A nanobody against the imidazole glycerol phosphate synthase subunit HisH

The surface we are looking at brings together strands, a loop and parts of helices, and it mixes aromatic side chains with charged ones. It belongs to HisH, the imidazole glycerol phosphate synthase subunit, from Candidatus Beckwithbacteria, and a nanobody sits over it. Every complex here is a computed model, and every binding outcome is a prediction drawn from those models, with nothing measured.

Here is the target: MKIAVIDYGAGNLFSVRRALEAVGAKFEITESAAKLTQAEKLILPGVGAFADGMRGLKKRRLVKPIRNEVKKGKPILGICLGLQLLMEEGFEFGKHEGLGLIEGKTDKIITSEKLPQIGWNQIKKQHDSLLLKGVADKEFFYFVHSFVIRPKKKPVVAATTNYGGDEFCSVVNFKNIYGTQFHPEKSGTEGLKIYQNFKNIKL

And here is the starting nanobody: QVQLQESGGGLVQPGGSLRLSCAASGDTSGISMMGWYRQSPGKQRELVATIDLELGLKHVYSVKGRFTISRENAKNAWYLQMNSLKPEDTGVYYCHALVGYITDSWGQGTQVTVSS

Structure prediction before any mutation:
């Protein structure tokens, strides 16, 4: 079972590599569309601004290949920025088109609390997901972000998190599309369960 | 492998103070985050405070300004200063470290009892 970790210039690859090694996954970090087609599963990681993420994907001509592979049923896991890019559009430093794999938008956390959110916060499970197998309700994960996804359809939302009165989507599961707003690769043993569960999803 | 040892627990009256210490030994070079958890009788273990070494940030959860976390870099030690202690603060306090953000290490725990 081989996972392609999509390198589009958005960083955080060292921590993701370390987590995948810890769960015994077979993986390759790549910028190559051909490697995405050959792989059985995709991980879209990253940190930084929505626009810079989309620019990185466009520069490498990865937008269409990602869309095509996911539409064919290939599992994808979006992490932090990678989750945000799955939306139709994002509003960080202006309006930008996203990958359009999930209906909705990426927008700023609505709160009077300090942004970015930095630290450990709980998830509240909304429905069963293979990604959350063996993860307890209200479990803590490590968040670093100022923006969140706003999916249009509730069944997409597998878990929520509250920060400063904004209850936002923190885990997505919609068909073969998975994602977390938190960084499971920086969330200790519970974070490794997310990678283990994604590795174990049967095609 | 990181080994953690707590100290400083004990019996204290309501309104009193305690300072918990955690000393790390072994291969400590990879510690990325350090913190404190507690477990009250009949309850689940809960997060009390953390220091993220990569970001240099301290965070205290759920005790409303009564506790402070700090570290002593040269000694691979961190502390939980607990002030204005209440009976509900009674429990076993565990120090905790993450190595490379992914590997948890736990101390054996130290008892804190706040007795009226």
């Amino acid at each position: 079972m081989k996972i392609a970790v999509i390198d589009y210039g958005a960083g955080n690859l060292f921590s993701v590599r370390r987590a995948l090694e810890a769960v015994g996954a077979k993986f390759e970090i790549t910028e190559s569309a051909a490697k995405l087609t050959q792989a059985e599963k995709l991980i879209l990681p990253g940190v930084g601004a929505f626009a810079d993420g989309m620019r990185g994907l466009k520069k490498r001509r990865l937008v269409k290949p990602i869309r095509n592979e996911v539409k064919k049923g290939k599992p994808i896991l979006g992490i932090c920025l990678g989750l945000q890019l799955l939306m139709e559009e994002g509003f960080e430093f202006g309006k930008h088109e996203g990958l359009g794999l999930i209906e909705g938008k990426t927008d700023k956390i609505i709160t009077s609390e300090k942004l970015p959110q930095i630290g450990w916060n709980q998830i509240k499970k909304q429905h069963d997901s293979l990604l959350l197998k063996g993860v307890a309700d209200k479990e803590f994960f490590y968040f670093v972000h100022s923006f969140v996804i706003r999916p249009k359809k509730k069944p997409v939302v597998a878990a929520t998190t509250n920060y400063g009165g904004d209850e936002f989507c923190s885990v997505v599961n919609f068909k073969n599309i998975y994602g977390t707003q938190f960084h499971p690769e920086k969330s200790g043993t519970e974070g490794l369960k997310i990678y283990q569960n994604f590795k174990n999803i049967k095609l | 492998q990181v080994q953690l040892q707590e100290s400083g627990g004990g019996l204290v009256q309501p309104g009193g103070s305690l300072r918990l210490s955690c000393a790390a030994s072994g291969d400590t070079s990879g510690i990325s985050m350090m913190g404190w958890y507690r477990q009250s009788p009949g309850k689940q273990r809960e997060l009390v405070a953390t220091i993220d070494l990569e970001l240099g940030l301290k965070h205290v959860y759920s005790v409303k300004g009564r506790f402070t976390i700090s570290r002593e870099n040269a000694k691979n030690a961190w502390y939980l200063q607990m002030n204005s202690l209440k009976p509900e603060d009674t429990g076993v306090y565990y120090c905790h470290a993450l190595v490379g953000y992914i590997t948890d290490s736990w101390g054996q725990g130290t008892q804190v009892t706040v007795s009226s």

Residues are numbered sequentially along each chain, with no antibody numbering scheme. On the target, the strands contribute I118, W120, F140 and Y142, the loop contributes K186 and G188, and the helices contribute R18, T189 and L192. The binder's CDR1, CDR2 and framework lie mostly against the strands, while CDR3 reaches across to the loop and helices. We compare each variant with the reference, the best design so far, beginning with the starting nanobody.

Let's talk about D104→V, which is predicted to hurt binding. In the reference, this CDR3 aspartate hydrogen-bonds to the target's T189, including its backbone. Valine's side chain cannot make hydrogen bonds, and the variant has no reliable modelled position on the target. The likely cost is the loss of that polar anchor, so we keep the aspartate.

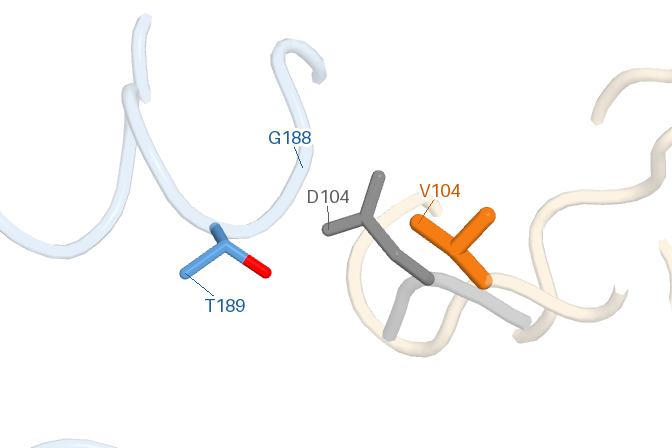
D104→V is shown near the target's G188 and T189, with the old side chain in gray, the new one in orange and target residues in blue. These views use one predicted model apiece and draw its polar contacts as dashes; the discussion ignores those that don't recur across predictions.

After Y101→L, the binder is expected to lose a great deal of affinity. This CDR3 tyrosine rests against the target's K186, and its backbone hydrogen-bonds to the backbone of the target's G188. With leucine, no convincing complex emerges. Leucine could make the same backbone bond, so I suspect the ring matters, offering a flat face to the lysine and perhaps steadying the loop.

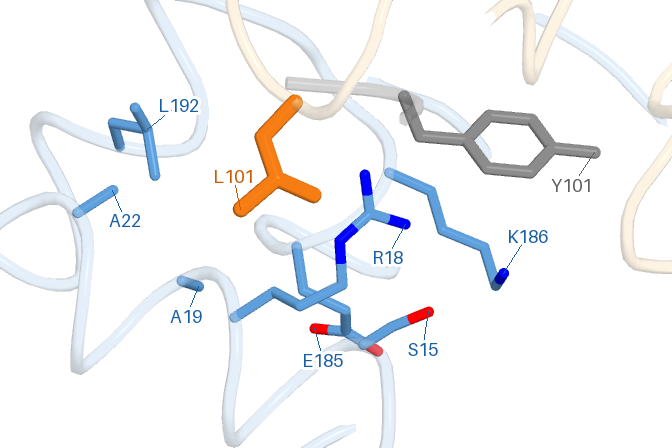
Y101→L is shown with target residues including R18, E185 and K186.

What happens with D52→Y is that predicted binding drops sharply. The CDR2 aspartate hydrogen-bonds to the target's Y142, whereas the variant's placement is too uncertain to read contacts from. A large neutral ring probably cannot reproduce the geometry of a short carboxylate here.

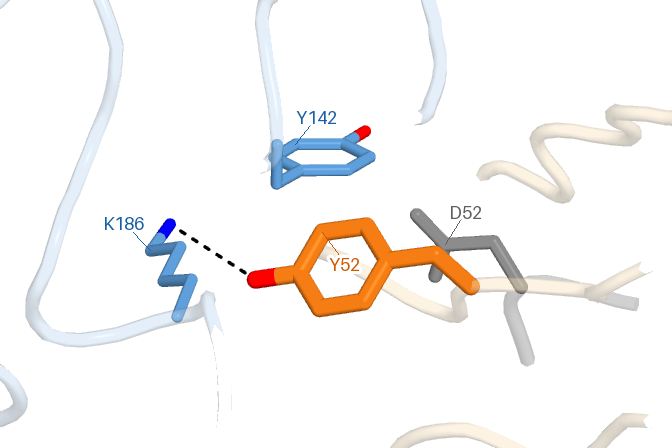
D52→Y is shown beside the target's Y142 and K186.

Set I102→N against the reference, and the prediction is far worse. This CDR3 isoleucine nestles against the target's R18 and L192, and with asparagine the model finds no dependable pose. Arginine has a hydrocarbon stem beneath its charge, so together with leucine it can form a greasy patch, plausibly a poor home for a polar amide.

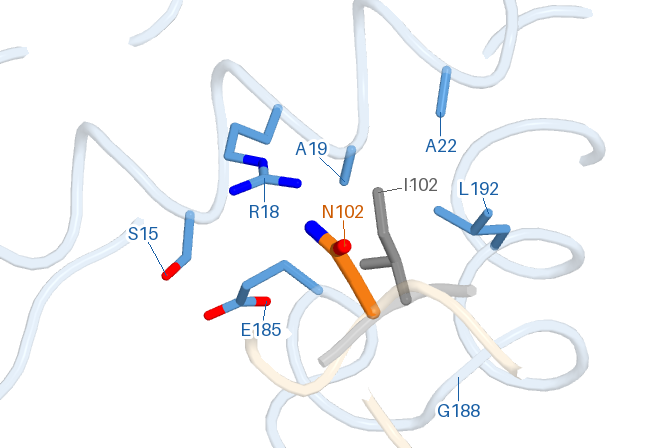
I102→N is shown among target residues including R18, A22 and L192.

The effect of T50→L is to leave predicted binding about where it was. The CDR2 threonine only grazes the target's W120, and leucine grazes the target's Y142 instead. Elsewhere, the binder's Y61 stops packing against W120, and its D104 loses its hydrogen bonding to T189. The contacts don't explain why those losses cost so little, and they caution us against resting too much on any one bond. Threonine stays.

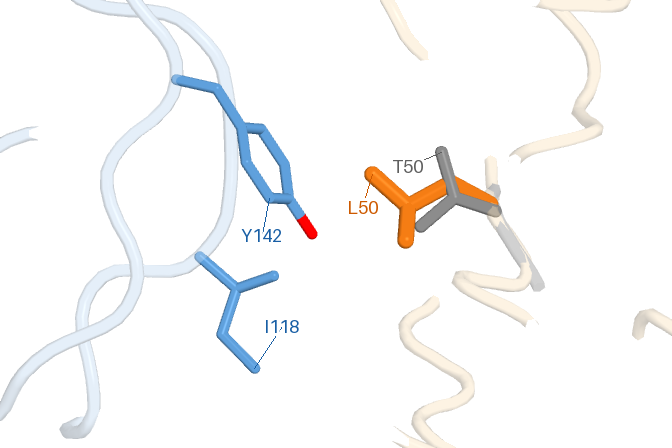
T50→L is shown near the target's I118 and Y142, with the old binder superimposed on the new pose.

As a result of L98→G, much of the predicted affinity is lost. This CDR3 leucine lies against the target's W120 and G188, bridging strand and loop. The glycine variant yields no trustworthy pose. Removing the side chain probably leaves a hollow and makes CDR3 floppier as well.

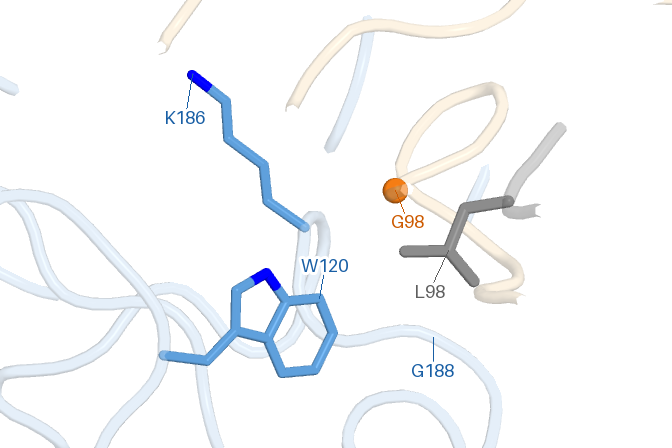
L98→G is shown with the target's W120, K186 and G188.

Let's turn to M33→N, which makes little difference to predicted binding. The CDR1 methionine presses against the target's W120 and Y142, while the shorter asparagine just brushes W120. The salt bridge from the binder's E54 to the target's K186 also disappears. Apparently neither the packing nor the bridge is essential, but with nothing gained, we keep methionine.

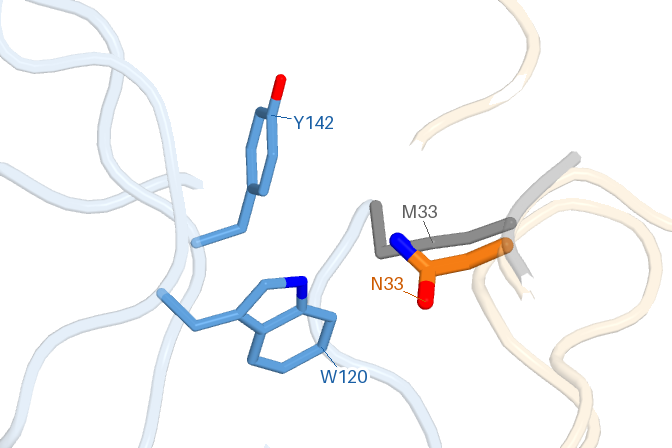
M33→N is shown next to the target's W120 and Y142.

After L57→M, the binder shows a predicted gain in affinity. At this CDR2 position, both leucine and methionine lean on the target's I118, so the contacts don't explain the gain. One possibility is that leucine's forked end fits awkwardly there. We carry M57 forward in the new reference.

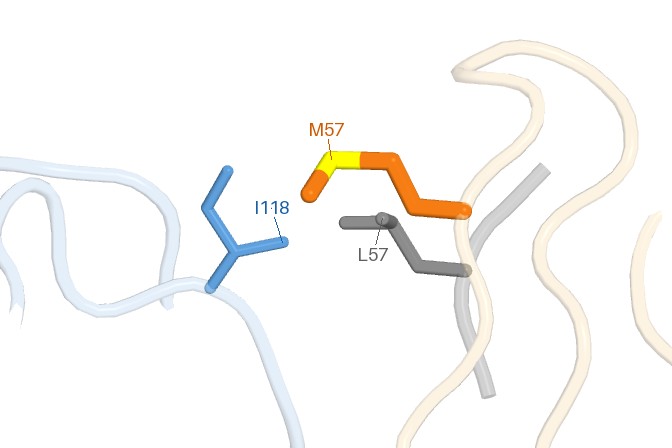
L57→M is shown against the target's I118.

What happens with G100→E is that predicted binding stays roughly put. The CDR3 glycine hydrogen-bonds through its backbone to the target's R18. Glutamate replaces that with side-chain packing and a salt bridge to the same arginine. It sounds attractive, but charged groups must shed water to pair up, and the exchange may simply break even. Glycine remains.

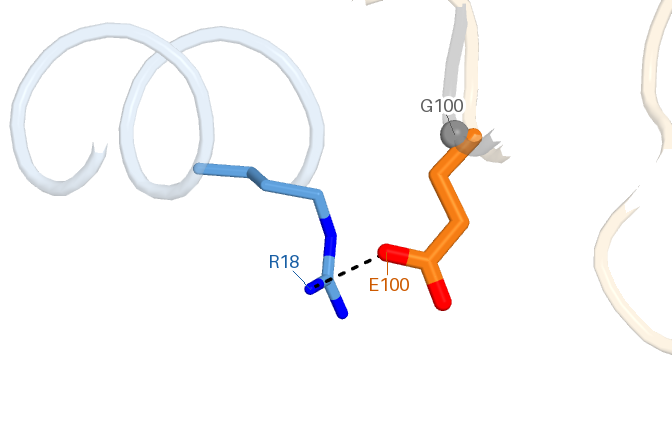
G100→E is shown with the target's R18.

Compare I102→T with the reference, and it is predicted to be much worse. Where isoleucine fits against the target's R18 and L192, the threonine variant cannot be placed with confidence. Threonine retains isoleucine's branch near the backbone, but it is smaller and carries a hydroxyl. Together with the asparagine result, this suggests that the site needs nonpolar bulk.

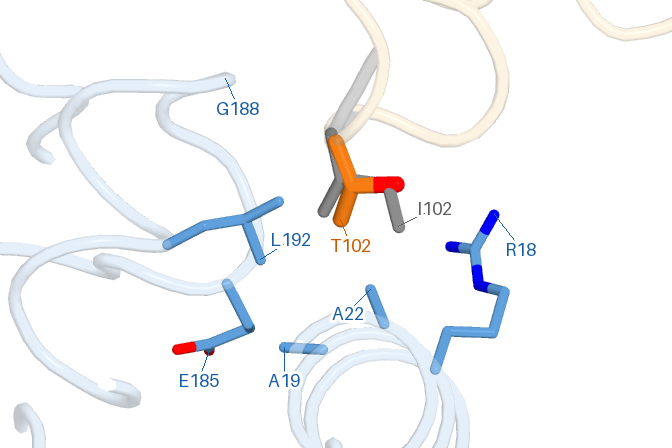
I102→T is shown among target residues including R18, A22 and L192.

The effect of T28→I on predicted binding is negligible. Neither residue at this CDR1 position makes lasting contact with the target, so the extra hydrophobic surface presumably has nothing to meet. The reference is unchanged.

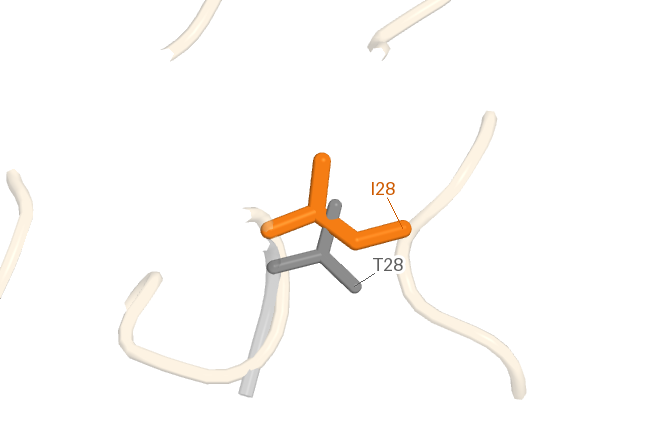
T28→I is shown with no target residue close enough to be drawn.

As a result of H59→G, predicted affinity is gained. The CDR2 histidine just skims the target's I118, and glycine has no consistent contact at all. The other changes are indirect: the binder's D52 now packs against the target's Y142 as well as hydrogen-bonding to it, while the binder's Y61 gives up its packing on the target's G119. Perhaps removing a marginal side chain lets CDR2 settle more comfortably. G59 joins M57 in the reference.

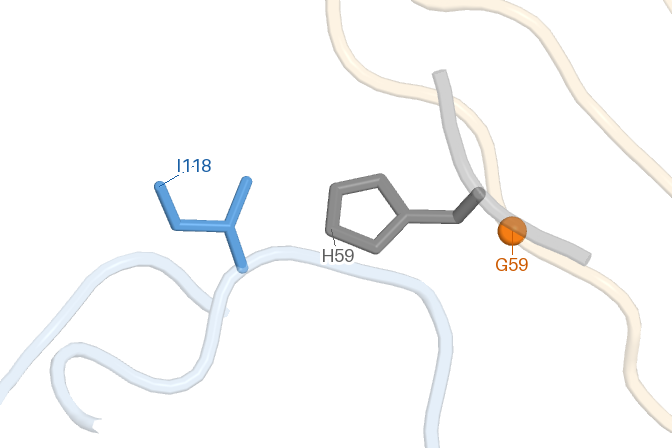
H59→G is shown near the target's I118.

Let's talk about G100→E again, now with G59 in place: predicted binding hardly changes. As before, the backbone hydrogen bond to the target's R18 gives way to packing and a salt bridge. Seeing this in both backgrounds supports the idea of an even trade, and we stay with glycine.

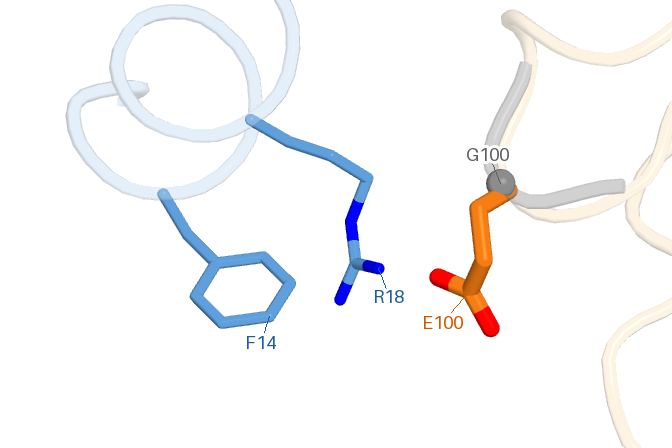
G100→E is shown with the target's F14 and R18.

After D52→E, the binder is expected to suffer a large loss of affinity. The aspartate both hydrogen-bonds to and packs against the target's Y142, and with glutamate no credible pose is found. The charge is the same, and the side chain is only one carbon longer. Since tyrosine also fares badly, I infer that this position depends on aspartate's short reach.

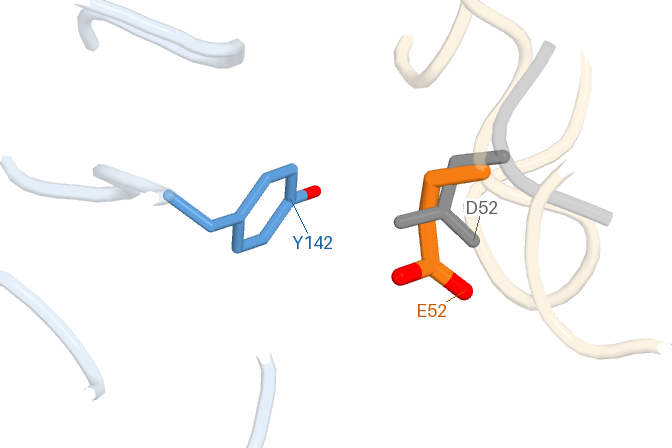
D52→E is shown beside the target's Y142.

What happens with M57→T is that predicted binding goes up. Threonine, like methionine, sits against the target's I118, so again the contacts offer no explanation. Neither size nor greasiness alone accounts for the order of leucine, methionine and threonine, which may reflect subtler differences in fit. T57 enters the reference.

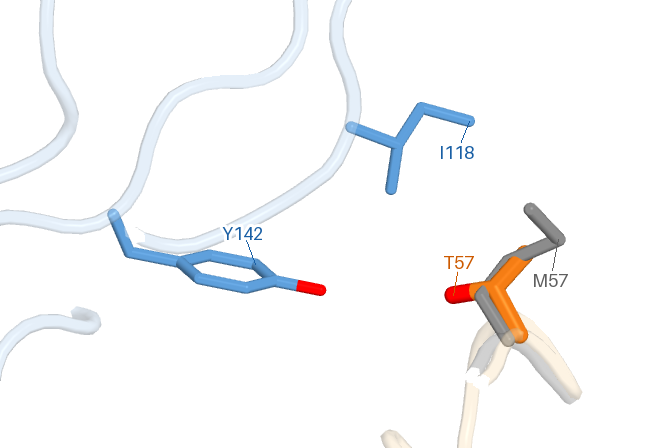
M57→T is shown with the target's I118 and Y142.

That brings us to the best design overall, which differs from the start by L57→T + H59→G. It is predicted to bind far better than the starting nanobody, although its modelled interface is only moderately confident.

Here is its sequence: QVQLQESGGGLVQPGGSLRLSCAASGDTSGISMMGWYRQSPGKQRELVATIDLELGTKGVYSVKGRFTISRENAKNAWYLQMNSLKPEDTGVYYCHALVGYITDSWGQGTQVTVSS

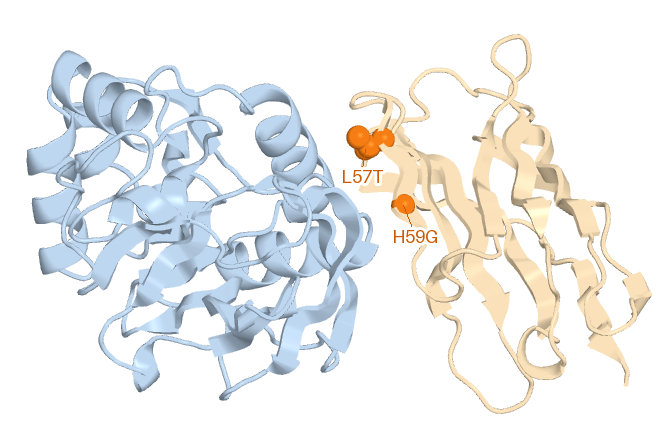
The whole final complex is shown with the target in pale blue, the binder in pale orange and the side chains that differ from the start as orange spheres.

So what does this target want? The predictions favor a CDR3 with a hydrophobic L98 against the target's W120 and G188, an aromatic Y101 against K186, and a nonpolar I102 against R18 and L192. They also favor the hydrogen-bonding D104 over valine beside the target's T189, and the short D52 at the target's Y142. The binder's M33, L47, T50 and Y61 surround the target's W120 in the final model, though positions 33 and 50 tolerate the substitutions tried, and 47 and 61 are untested.

Near the target's I118, the predictions favor compact CDR2 residues, threonine at 57 and glycine at 59. They give no reward for a salt bridge from binder position 100 or added grease at 28. Above all, they argue against lengthening the binder's D52, stripping the side chain from L98, trading the ring of Y101 for leucine, or making I102 small and polar.